The target is a DUF3052 family protein from Streptomyces, or possibly one domain of it: MGYAETMRLRAGQAVREIGADDDTDDEIRDDVRRVTGRELLDDTSEEVADAVLWWWREGDGDLVSELTDEAGPLVEGGSIWVLTPRQGKPGHIPVLEMAELADDAGLRVRVATPLGSWTGHDLYRP

The starting design is a 66-residue minibinder: MTLKEIAELLEEKAKKEAPEFKESKDVVLVLDDNNVKLIFRSPDGKNALIATYDFKKGDVEVTLRR

The site combines a target strand (R108 to P114), a helix face (V95 to D103) and the loop residue R86. The binder's first strand lies along the target strand, with binder L29 and L31 making backbone hydrogen bonds to it, while side chains from the binder's other strands rest against the helix. All structures and binding effects described here are computed by a prediction model, not measured at the bench.

Each step makes one or more replacements in the incumbent, the best design so far, and is judged against it. Replacements always refer to binder positions.

Q: The first step is V30S/R41H/G45A. Binder V30 packs against target V95 and A112, R41 lies against target A99, and G45 grazes target E100. How does the variant fare?

A: It ranks far worse, with no reliable placement on the target. Serine puts a hydroxyl into a nonpolar contact and histidine has less reach than arginine, but the blame cannot be assigned to any one replacement.

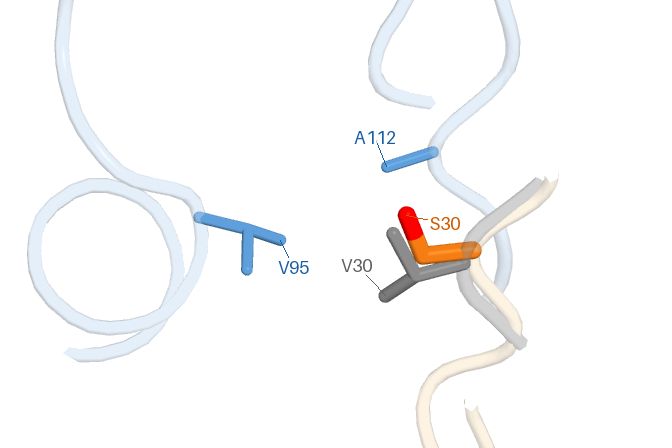
V30S near target V95 and A112, overlaid on the incumbent's pose, with the old side chain gray, the new one orange and target residues blue. Throughout, dashed lines are the polar contacts of just the one model drawn; a bond that most other predictions lack is treated as absent in the text.

Q: Binder D26 only brushes target R108, while V30 sits against target V95 and A112. What happens with D26W/V30Q?

A: The variant scores far below the incumbent, and the model cannot settle on a binding mode. Glutamine may be too long and polar for the spot valine fills, though the bulky tryptophan could also be responsible.

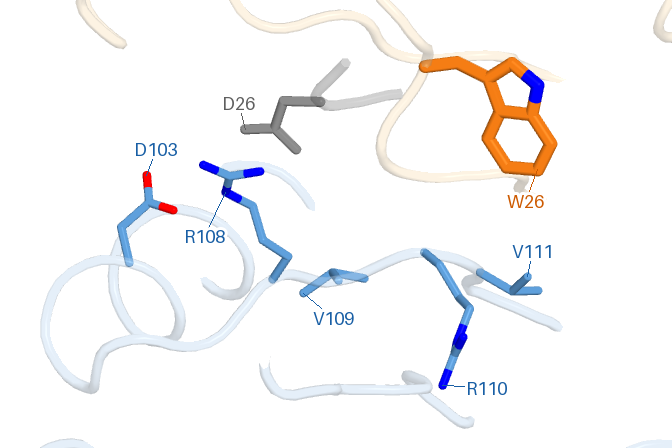
D26W, overlaid on the incumbent's pose, beside target D103 and R108 to V111.

Q: What does V30L do alone, at that same contact with target V95 and A112?

A: It is predicted to bind far worse, and its docking is uncertain. Being hydrophobic is evidently not enough. Leucine is larger than valine and lacks the branch next to the backbone that suits strands, so size and shape probably both matter.

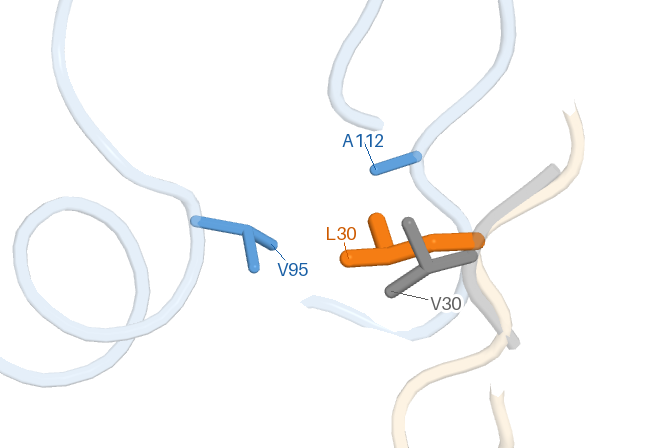
V30L, overlaid on the incumbent's pose, with target V95 and A112.

Q: Binder D26 skims target R108, L29 pairs its backbone with target R110 and A112, and L31 pairs with A112 and packs against T113. Where does D26S/L29R/L31V rank?

A: Far behind the incumbent, without a dependable pose. Backbone bonds need no particular side chain, so the harm may be indirect: arginine at 29 could be repelled by target R110, and valine at 31 offers T113 less surface.

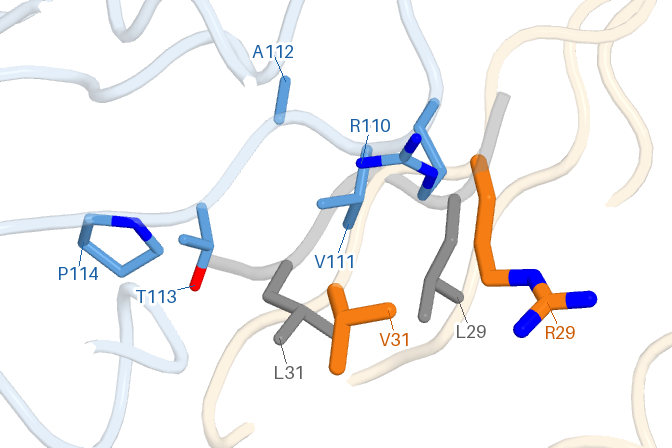
L29R and L31V along target R110 to P114.

Q: Consider V30P/L31M/R41K. The old residues meet target V95 and A112 (V30), A112 and T113 (L31), and A99 (R41). How does the prediction respond?

A: The modelled interface deteriorates sharply, leaving no well-defined complex. Proline is a natural suspect, since it lacks a backbone NH and distorts strands, but the other replacements are not cleared.

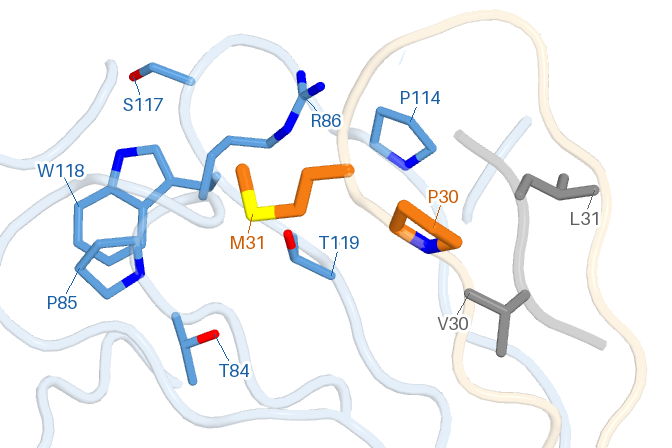
V30P and L31M, overlaid on the incumbent's pose, with target residues including R86, P114 and W118.

Q: Binder D32 forms a salt bridge with target R86. What is the effect of D32L?

A: The design ranks far worse and has no trustworthy pose. Leucine cannot pair with arginine, and a nonpolar group may be poorly suited to this polar end of the strand.

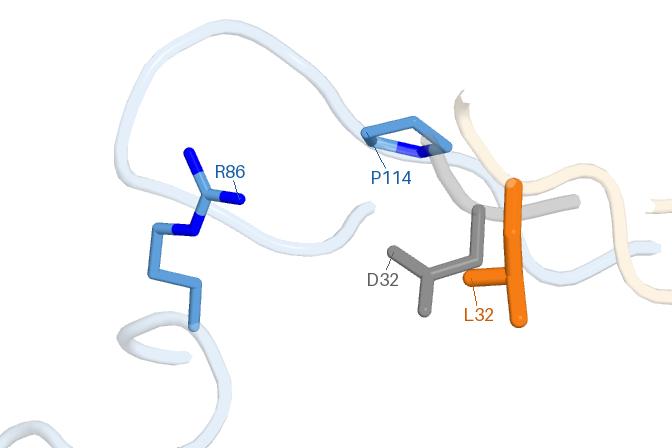
D32L beside target R86 and P114.

Q: And D32F, which puts an aromatic ring in place of the aspartate paired with target R86?

A: It comes out far behind in the prediction, again with its placement unresolved. A ring can stack against arginine, but nothing suggests that here. These results argue against hydrophobes at 32 without proving that the salt bridge itself is needed.

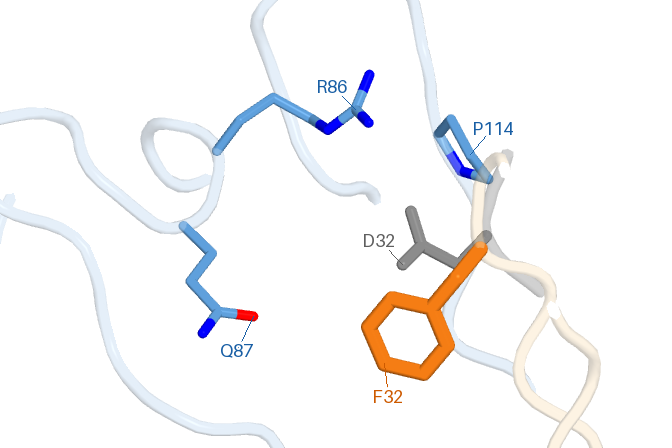
D32F, overlaid on the incumbent's pose, near target R86, Q87 and P114.

Q: Binder D26 makes slight contact with target R108, and V27 with target V109 and R110. How does D26L/V27S compare?

A: It scores far below the incumbent, and no convincing complex emerges. Such light contacts do not explain so large a drop. Losing a strand-favoring valine may loosen the pairing strand, or leucine may sit badly beside R108.

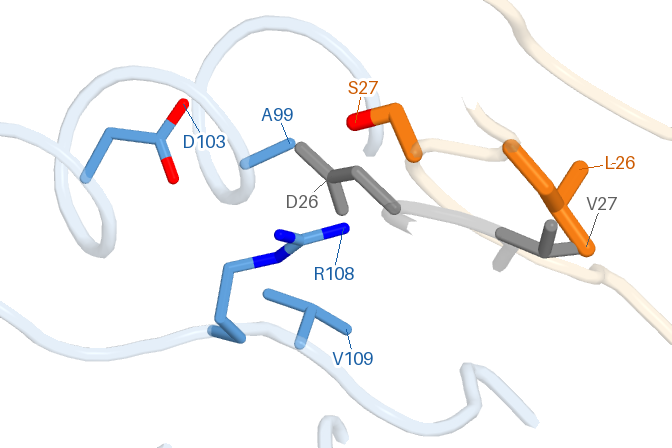
D26L and V27S with target A99, D103, R108 and V109.

Q: Binder R41 rests on target A99 in the helix. What comes of R41M?

A: Predicted binding is far worse, with no firm docking position. Methionine keeps a long nonpolar chain but drops the charged tip, which suggests that the tip matters near the acidic target residues E100 and D103.

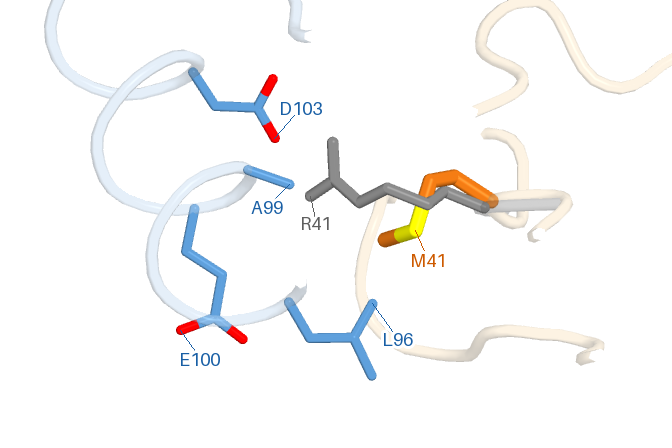
R41M, overlaid on the incumbent's pose, facing target L96, A99, E100 and D103.

Q: Binder L31 bonds through its backbone to target A112 and packs against T113. How does L31M do by itself?

A: It ranks worse, a smaller setback than the earlier ones, though the pose is still in doubt. The more flexible methionine may fit against T113 less snugly than leucine.

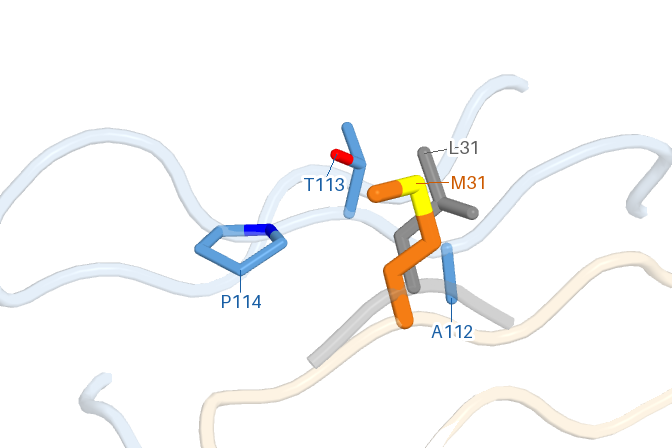
L31M next to target A112, T113 and P114.

Q: Binder T2 has no lasting contact with the target, and D26 just reaches target R108. What does T2N/D26N bring?

A: It ranks far better and becomes the incumbent. N2 still makes no steady contact, while N26 lightly touches target D103, R108 and V109. Removing a negative charge near D103 while staying polar is a plausible benefit, although neither replacement is tested alone. Binder D32 also loses its salt bridge to target R86, so that pair appears dispensable in this design.

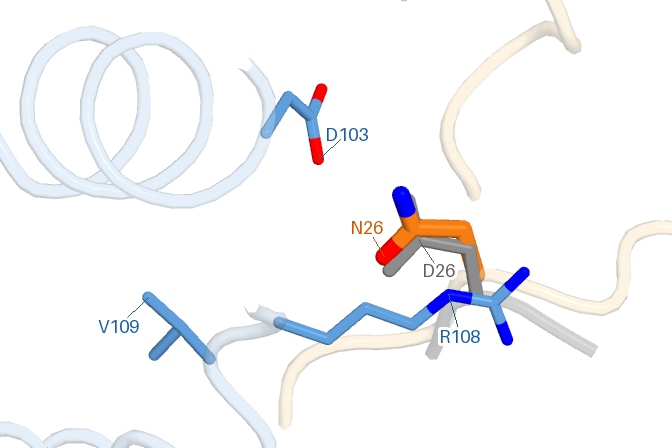
D26N among target D103, R108 and V109.

Q: In the design carrying T2N/D26N, binder V28 packs against target V109. What follows from V28I?

A: The modelled interface improves, and the replacement is kept. I28 packs against target V95 and V111 as well as V109. Isoleucine retains valine's strand-friendly branching, and its extra carbon probably fills more of the nonpolar space between the target's strand and helix.

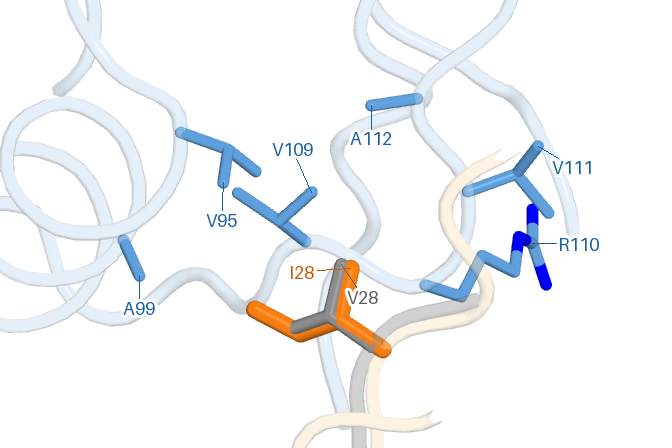
V28I with target V95, A99 and V109 to A112.

Q: Binder D32 now only grazes target P114, V36 has no steady target contact, and A48 packs against target L96. How does D32E/V36T/A48N fare?

A: It scores above the incumbent, and all its replacements are carried forward. E32 still grazes P114, T36 stays clear of the target, and N48 still lies against L96, while binder I28 gives up its packing on target V95. The contacts do not explain the gain, and no single replacement can be credited.

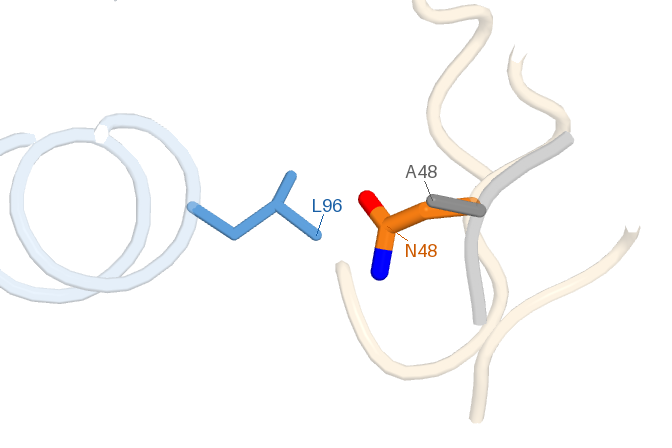
A48N against target L96.

Q: Binder V30 packs against target V95 and A112, and R41 by now both rests on target A99 and forms a salt bridge with D103. What happens with V30I/R41E?

A: The variant is predicted to bind far worse, and the binder shifts on the target. I30 keeps valine's partners, but E41 hardly reaches A99 and the salt bridge is gone. Binder K25 also loses a backbone hydrogen bond to target R108, and I28 loses its packing on V111. Charge reversal near D103 is a likely cause, consistent with R41M, though the larger isoleucine may contribute.

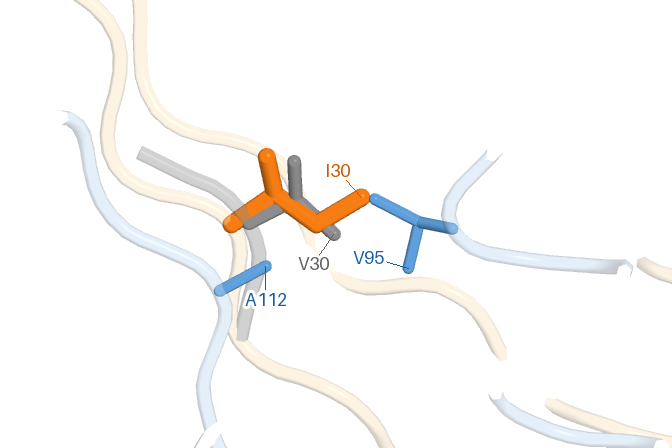
V30I with target V95 and A112.

Q: Binder E32 brushes target P114, N48 packs against target L96, and I50 lightly touches L96. Where does E32R/N48E/I50V stand?

A: It comes out far behind in the prediction, with no credible pose. Arginine at 32 could be repelled by target R86, and glutamate at 48 brings a charge against L96 and the acidic helix. The effects cannot be separated, including that of trimming I50.

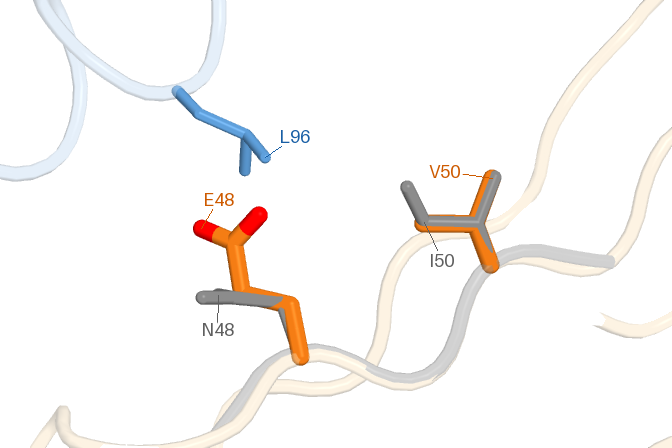
N48E and I50V, overlaid on the incumbent's pose, around target L96.

Q: Binder K25 makes a backbone hydrogen bond to target R108, and I28 packs against target V109 and V111. What is the result of K25G/I28A?

A: The modelled interface deteriorates severely, and the binder has no assured position. Alanine likely leaves empty the space that isoleucine fills, which fits the gain from V28I. Glycine may also make the loop leading into the strand too mobile.

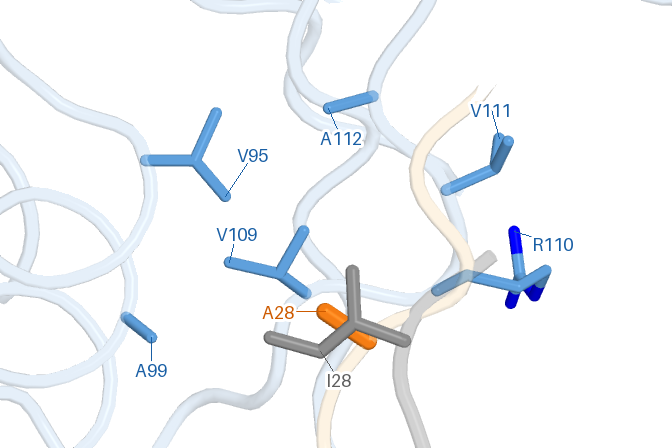
I28A facing target V95, A99 and V109 to A112.

The best design overall carries T2N/D26N/V28I/D32E/V36T/A48N. It ranks far better than the start, and its interface is predicted with confidence: MNLKEIAELLEEKAKKEAPEFKESKNVILVLEDNNTKLIFRSPDGKNNLIATYDFKKGDVEVTLRR

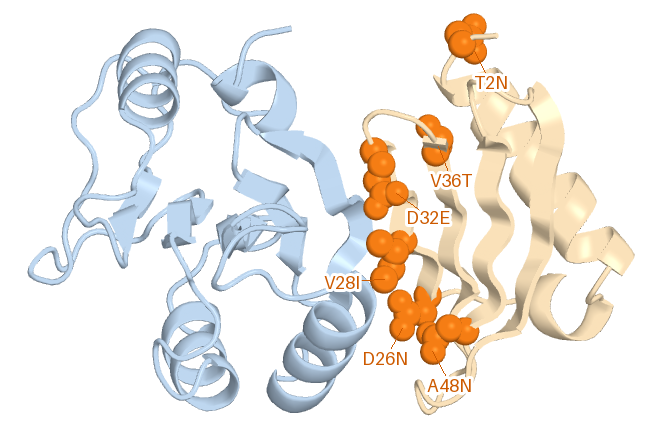
The whole final complex, with the target pale blue, the binder pale orange and the side chains that differ from the start as orange spheres.

For this target, the predictions favor a binder strand that pairs with the target's own, through backbone bonds from binder L29 and L31 to target R110 and A112, supported by a bond from K25 to R108. Along that strand they favor closely fitted nonpolar side chains: isoleucine at 28 against target V109 and V111, valine at 30 against V95 and A112, and leucine at 31 against T113.

On the helix side, the favored arrangement has binder I39 and N48 against target L96, and arginine at 41 lying across A99 to pair with D103. At the strand's ends, the best design has a neutral, polar asparagine at 26, packed against target R108, and an acidic residue at 32, which needs no salt bridge to R86.

The clearest things to avoid, each predicted to be worse on its own, are leucine at 30, methionine at 31 or 41, and leucine or phenylalanine at 32. Polar residues or proline at 30, alanine at 28, glutamate at 41 or 48, and arginine at 29 or 32 also look unfavorable, though that evidence comes only from combined replacements.